Designing a Minibinder for an Enamine/Imine Deaminase

The site posed a problem of mixed chemistry: hydrophobic side chains on the target's helices lay among carboxylates, lysines and other polar groups, with an acidic loop alongside. A binder had to cover the nonpolar surface without stranding those charges. The target was an enamine/imine deaminase from Candidatus Lokiarchaeota, and the binder was a 93-residue protein that faced it with β-strands and loops.

Target sequence: MVKEIISTSNAPKALGPYSQAVKIDKSLYISGQIAIDPKTGDIPEGIEAQTHQIFSNIKAILDSVGFSLSDVVSCDVYMKNLKDFPLMNKIYAEIFDPFCNKSGYPSRATVEVSNIPKGALLEIKTIAIKK

Starting binder: GVEFSYKVKGDKLYLRFKVGDKTYNFVFNLQGAKKIKPKLEDYDSDGNKVRIIIHIYKAKTKDKEYDKFWVFIDLYYKGELYMYNFPVKIKKQ

A model of the two together, with the target as the first chain:
Amino acid sequence: MVKEIISTSNAPKALGPYSQAVKIDKSLYISGQIAIDPKTGDIPEGIEAQTHQIFSNIKAILDSVGFSLSDVVSCDVYMKNLKDFPLMNKIYAEIFDPFCNKSGYPSRATVEVSNIPKGALLEIKTIAIKK
Amino acid sequence: GVEFSYKVKGDKLYLRFKVGDKTYNFVFNLQGAKKIKPKLEDYDSDGNKVRIIIHIYKAKTKDKEYDKFWVFIDLYYKGELYMYNFPVKIKKQ
Repeated sequence: MVKEIISTSNAPKALGPYSQAVKIDKSLYISGQIAIDPKTGDIPEGIEAQTHQIFSNIKAILDSVGFSLSDVVSCDVYMKNLKDFPLMNKIYAEIFDPFCNKSGYPSRATVEVSNIPKGALLEIKTIAIKK
Repeated sequence: GVEFSYKVKGDKLYLRFKVGDKTYNFVFNLQGAKKIKPKLEDYDSDGNKVRIIIHIYKAKTKDKEYDKFWVFIDLYYKGELYMYNFPVKIKKQ
């Protein structure tokens, strides 16, 4: 069993006692992502833009270890307000649909939470496994 | 492969994609725009699907000289997703 601490400058850096991602053999555990643009530190307004930015951050971490979105097996989605679910889900589907006939969709949970760091509208925790 | 470039001239955003043997050009007038969401689906000469989804969202800002927009582009080609995300500014009328 080989544990690797993963960090790429193309995604928001870890600013606390956690790793951006941890890889154990062929499994990658990506820390929860909020919609921070790693180049500017800004969070775009709106659930659609934040969902896009989160997946950009996740993809950067996947790319850094040779994984792809087709390797994602689980997403836990934490939302400030479930009224935004249809718009979040539309972007989510646009991201994964091109991969569904080869890998299927990841498993998913979606829940409403009281607060998310930095006032973000959502956070997504992701696990990927490379065959 | 996939090549992408953009430029802003006046209130217009120009996007250019080269995808395999195909070239796609888009021009968007951002003056007064709030949200622009075009989608293109096509095929290259070998039958590989090209899918380009563009989302342009106007940012809320109190800047007196410029409007700011967030541009998110998802391009699917040959089993890969290419993402291009960047802000743009145009001068207010």

All structures, and all judgments of whether binding rose, fell or held, were computed rather than measured. Each mutant was built on the running best, initially the starting binder, and only a predicted improvement was carried forward. Residues below belong to the binder unless labelled as the target's.

1. R51K and M83Q were made together. On strand 5, R51 had grazed target E94, D97 and P98; on strand 7, M83 had rested against target F55, S56 and K59. The pair made for a far worse predicted binder, which could not be placed reliably on the target. A polar amide may have suited the surface around target F55 poorly, but neither mutation was tested alone.

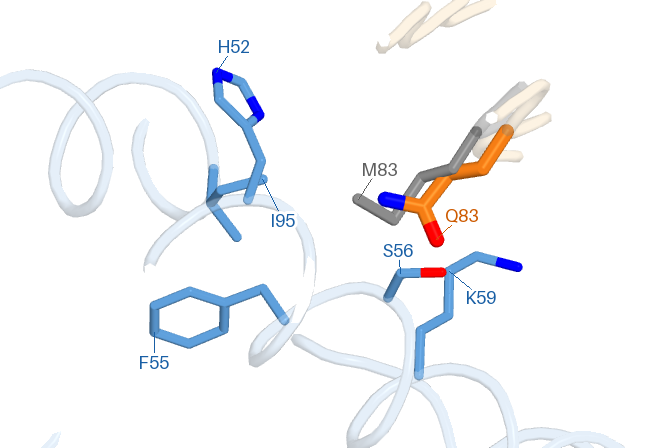
M83Q near target F55, S56 and K59, with the old side chain gray, the new one orange and target residues blue. Each close-up shows one of several predicted models, with close polar atoms joined by dashes; the discussion ignores those that don't recur across predictions.

2. K35W and K37N replaced loop lysines that had formed salt bridges with target E48, K37 also lying near the like charge of target K90. Compared with the running best, they produced roughly equivalent predicted binding. Both bridges disappeared and the new side chains only skimmed the target, while W70 reached target D42. The bridges were probably worth little, as is common where water competes for charges.

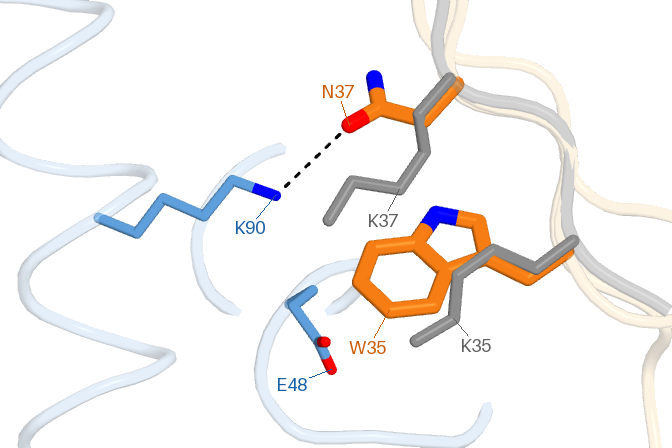
K35W and K37N beside target E48 and K90.

3. F72S removed a ring on strand 6 that had covered target A49, H52 and Q53. It left modelled binding about where it was. Serine touched only target H52, but W70 now met target A49 and K37 paired with target E94. These adjustments may have compensated for the missing ring.

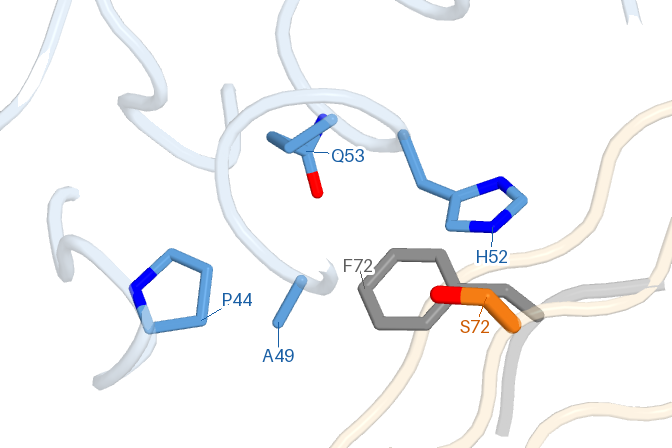
F72S with target A49, H52 and Q53.

4. K35R altered a partner of target E48, and L81Y replaced a strand 7 leucine that had nestled against target K59, I95 and F99, with a backbone hydrogen bond to that lysine. In predicted binding, the mutant fell below the running best. Arginine kept the salt bridge. Tyrosine touched target K59, L69 and F99 but lost target I95 and the backbone bond, and I53 came away from target E94. The bulkier ring may have fitted poorly, though its effect was not isolated.

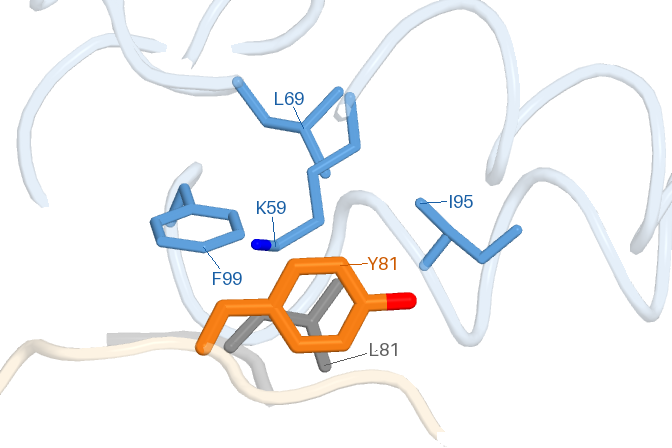
L81Y among target K59, L69, I95 and F99.

5. D74Y replaced a strand 6 aspartate that had sat close to another negative charge, target E94. This mutation boosted predicted binding and gave a new running best. Tyrosine lay against target H52 and I95 and hydrogen-bonded to the histidine, which Y57 now also touched and bonded. The likely gain came from bridging the space between the target's helices, perhaps helped by relief of repulsion.

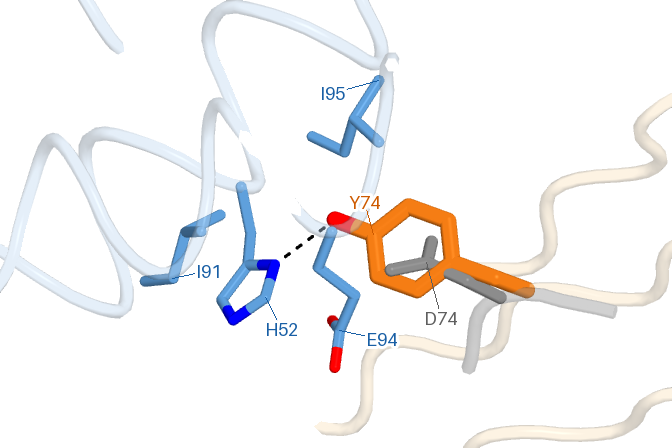
D74Y with target H52, E94 and I95.

6. F72I put a β-branched side chain where the ring had met target A49, H52 and Q53. The result was a decline in computed binding. Isoleucine shifted from target Q53 toward target E48, and despite new contacts elsewhere, H55 and Y57 both lost hold of target H52. Since serine had been tolerated in an earlier background, disturbance of these neighbors seemed a likelier cause than loss of the ring.

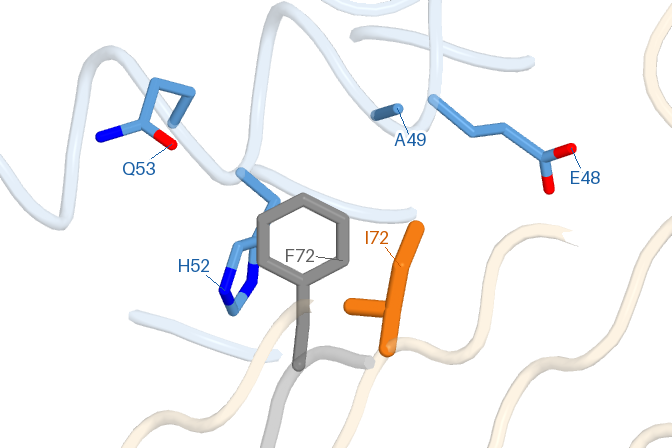
F72I with target E48, A49, H52 and Q53.

7. K60M changed a loop lysine that had leaned on target E45, while M83E changed the methionine beside target F55, S56 and K59. Together they made for a much worse predicted binder, with no dependable model of the complex. Burying a carboxylate is costly, and this collapse echoed the one involving M83Q. Once again, however, the accompanying mutation could have contributed.

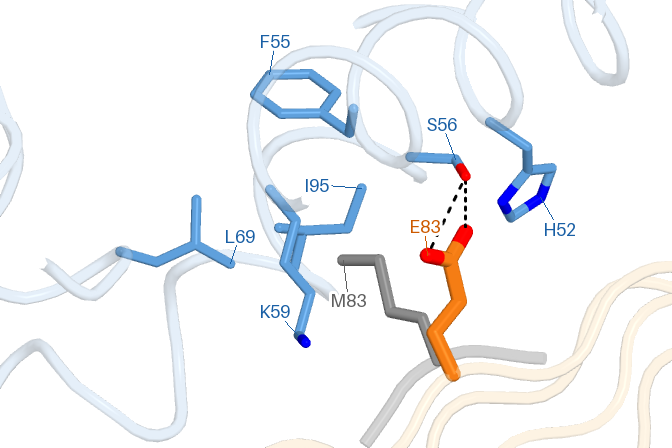
M83E near target F55, S56, K59 and I95.

8. K35R was paired with Y74E; the lysine had bridged to target E48, and the tyrosine had engaged target H52 and I95. Predicted binding was equivalent to that of the running best. Arginine retained the bridge, now near target K90. Glutamate kept the hydrogen bond to target H52 and the contact with target I95, despite approaching target E94. Reach therefore appeared to matter more than charge at position 74, since glutamate is longer than the original aspartate.

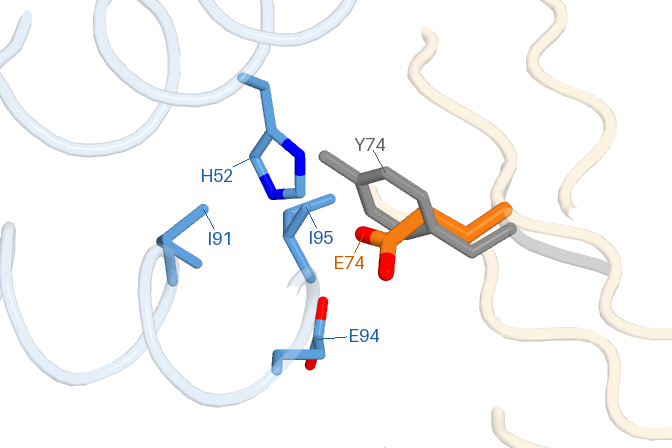
Y74E with target H52, E94 and I95.

9. K49P changed a strand 5 residue with no lasting target contact, and N85T changed a strand 7 asparagine hydrogen-bonded to target S56. They shifted predicted binding favorably, and both were carried forward. Threonine kept that bond, fitted against the serine and added a backbone hydrogen bond with target K39, while W70 reached target D37. Threonine's preference for strands may have helped, but proline, though still out of contact, could have acted through the fold.

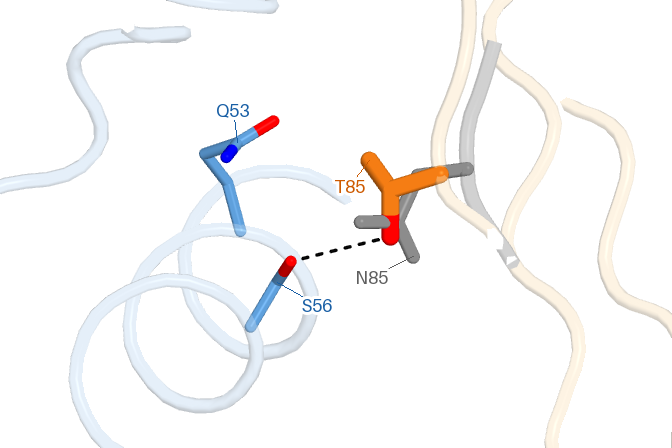
N85T beside target Q53 and S56.

10. I53V shortened a strand 5 side chain lying against target E94, and Y74F removed the hydroxyl from the tyrosine bonded to target H52. The mutant placed below the running best as a predicted binder. Valine scarcely reached target E94, and H55 lost its hydrogen bond to that glutamate. Phenylalanine still covered target H52 and I95, and touched target E94, but offered no hydrogen bond. New salt bridges from K37 and K39 apparently did not offset these losses, which could not be assigned to either mutation alone.

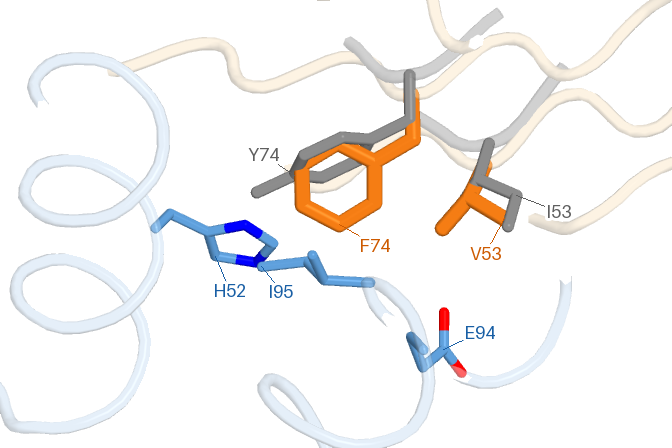
I53V and Y74F with target H52, E94 and I95.

11. P87T replaced a strand 7 proline that had just brushed target D37 and T40. It raised predicted binding and joined the running best. Threonine itself hardly touched target D37, and the only added contact was a salt bridge from K37 to target E48. The contacts explained little here; restoring a backbone NH may have steadied the strand.

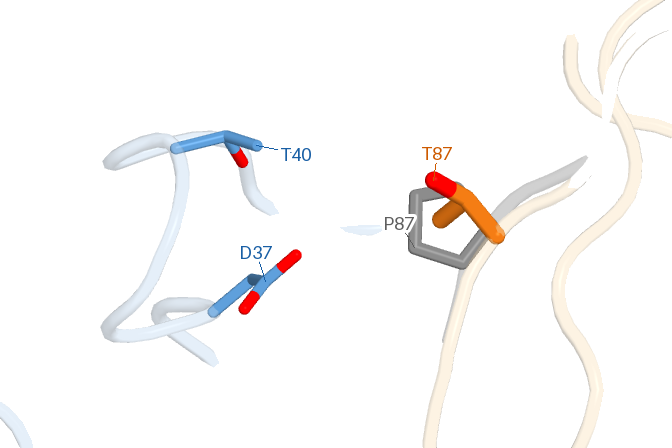
P87T near target D37 and T40.

12. F72Y added a hydroxyl to the ring over target A49, H52 and Q53. No clear shift in computed binding followed. Tyrosine preserved those contacts and hydrogen-bonded to target Q53, but Y76 lost its grip on target I95 and F99, and L81 left target K59. The local gain may have been cancelled farther along the sheet.

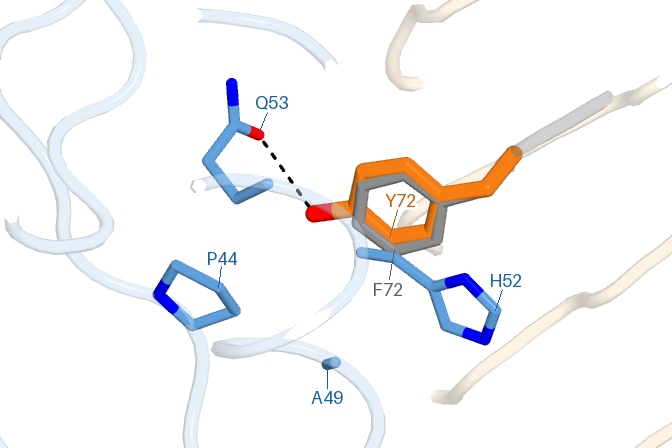
F72Y with target A49, H52 and Q53.

13. H55N replaced a strand 5 histidine that had touched target H52 and hydrogen-bonded to target E94, while M83W enlarged the residue facing target F55, S56 and K59. This made for a worse predicted binder. Asparagine kept the histidine contact but lost the bond. Tryptophan retained methionine's partners and reached target I95, yet Y76 drew back from target F99 and T85 loosened against target S56. Crowding by the indole, the missing bond, or both could have been responsible.

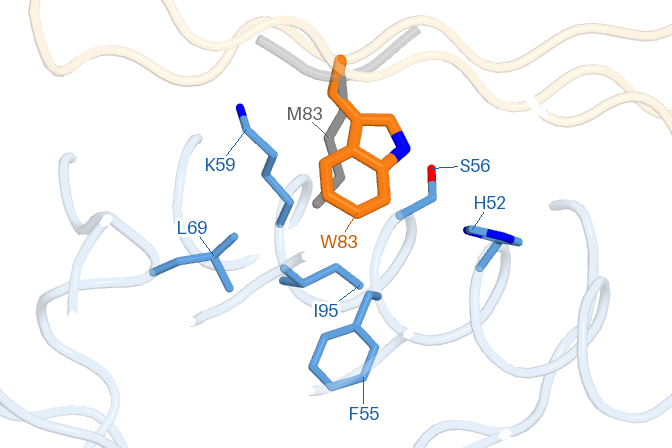
M83W among target F55, S56, K59 and I95.

14. Y74L exchanged the tyrosine engaging target H52 and I95 for an aliphatic residue. It produced about the same predicted binding. Leucine touched target H52, E94 and I95, and both L81 and M83 closed in on that isoleucine. Position 74 lost its hydrogen bond, as did H55, Y57 and Y76, so closer nonpolar contact seemingly made up the difference. Neither a ring nor a hydroxyl was essential here.

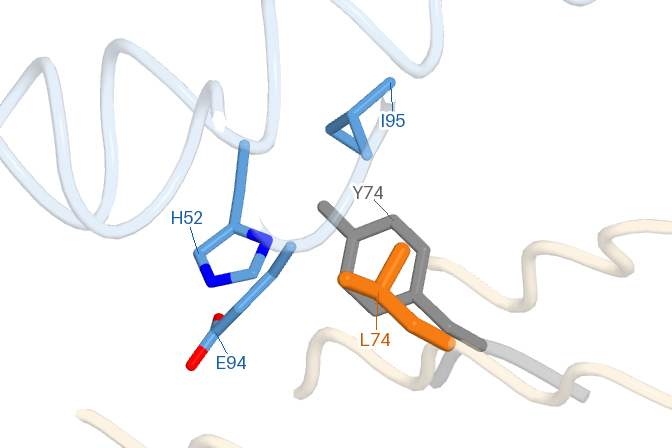
Y74L with target H52, E94 and I95.

15. H55Y replaced the histidine that had lain against target H52 and bonded to target E94. Modelled binding stayed essentially where it was. Tyrosine reproduced both interactions, although I53 slipped off target E94. Either ring evidently could supply a flat face and a hydrogen-bond donor.

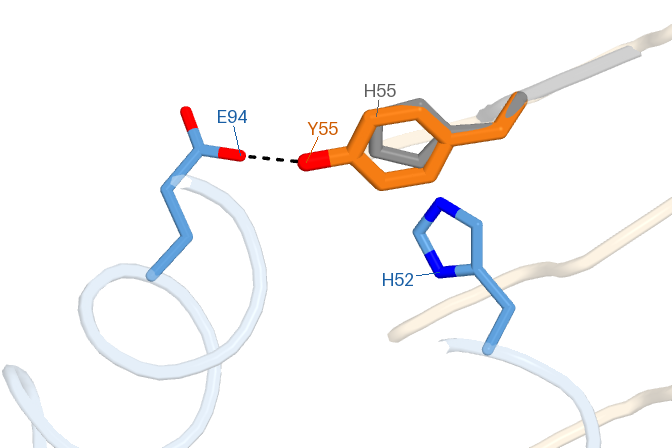
H55Y between target H52 and E94.

16. R16T changed a strand 2 arginine that had made no persistent contact with the target. The mutant stood alongside the running best in predicted binding. Threonine also stayed clear of the target, which probably explained why losing the charge mattered so little.

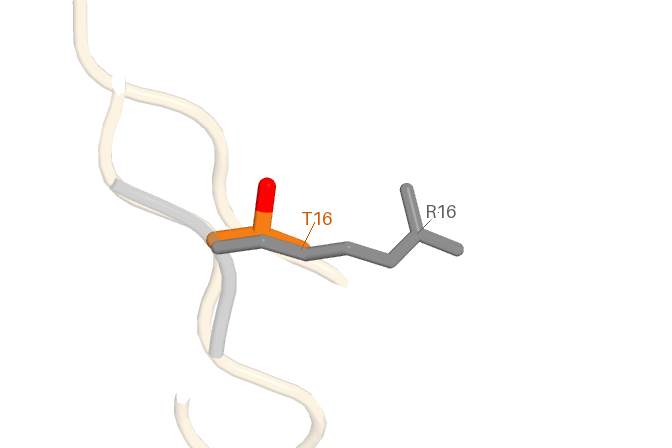
R16T, with no target residue close enough to be drawn.

17. K37E reversed a charge that had paired with target E48 while lying near target K90. Y76A truncated a strand 6 tyrosine that had covered target P98 and F99 and hydrogen-bonded to the backbone of target E94 and I95. The pair boosted predicted binding and became the running best. Glutamate bridged to target K90, although it now neighbored the like charge of target E48. Alanine kept only target P98, but R51 settled against that proline and bonded to the backbone of target E94, while L81 traded target K59 for target I95. Removing the ring may have made room for these neighbors, though the charge reversal could also have contributed.

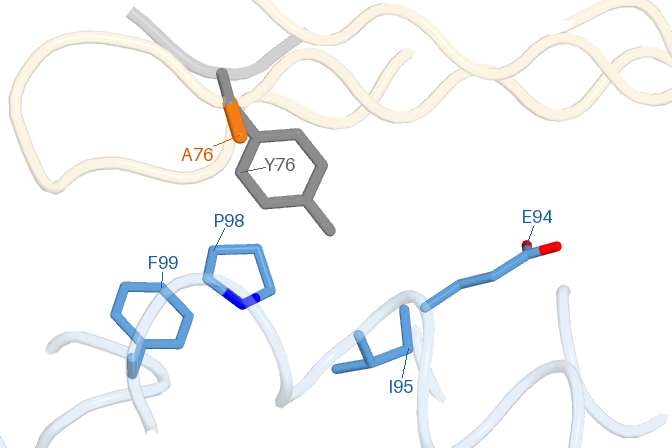
Y76A with target E94, I95, P98 and F99.

18. W70I replaced the strand 6 indole that had spread across target loop residues D37, D42 and P44. A steep decline in predicted binding followed. Isoleucine only grazed target P44, K68 lost its salt bridge to target D42, and M83 left target I95. K60 exchanged a backbone hydrogen bond with target E45 for a salt bridge. The broad indole had probably anchored this end of the interface, as aromatic rings often do against proline.

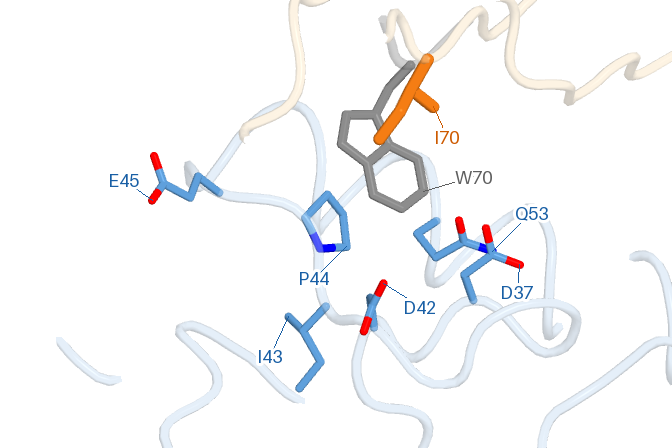
W70I beside target D37, D42 and P44.

The best design overall was mutant 17, which carried K37E, K49P, D74Y, Y76A, N85T and P87T. It was predicted to bind far better than the starting binder, and its interface was modelled with confidence.

Final binder: GVEFSYKVKGDKLYLRFKVGDKTYNFVFNLQGAKKIEPKLEDYDSDGNPVRIIIHIYKAKTKDKEYDKFWVFIYLAYKGELYMYTFTVKIKKQ

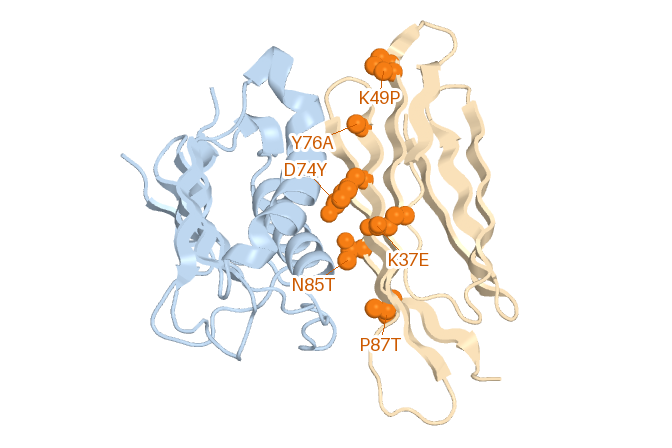
The final complex, with the target pale blue, the binder pale orange and side chains that differ from the start shown as orange spheres.

The predictions favored a broad aromatic at position 70, against the target loop around P44, and a side chain at 74 long enough to reach target H52 and I95. Tyrosine served there, leucine matched it, and glutamate did so alongside K35R. A ring with a hydrogen-bond donor suited position 55, between target H52 and E94, supported by I53 and Y57. Methionine at 83 and leucine at 81 covered the hydrophobic patch around target F55, I95 and F99, although the evidence for them came only from paired mutations. Threonine was favored at 87 and, together with K49P, at 85, while alanine at 76 was favored together with glutamate at 37.

The predictions argued against isoleucine at 70 or 72 and a short aspartate at 74. More tentatively, they argued against polar or very bulky residues at 83, tyrosine at 81, and the pairing of valine at 53 with phenylalanine at 74. Lysine salt bridges to target E48 appeared dispensable, and an added hydrogen bond brought no predicted benefit when other contacts were lost with it.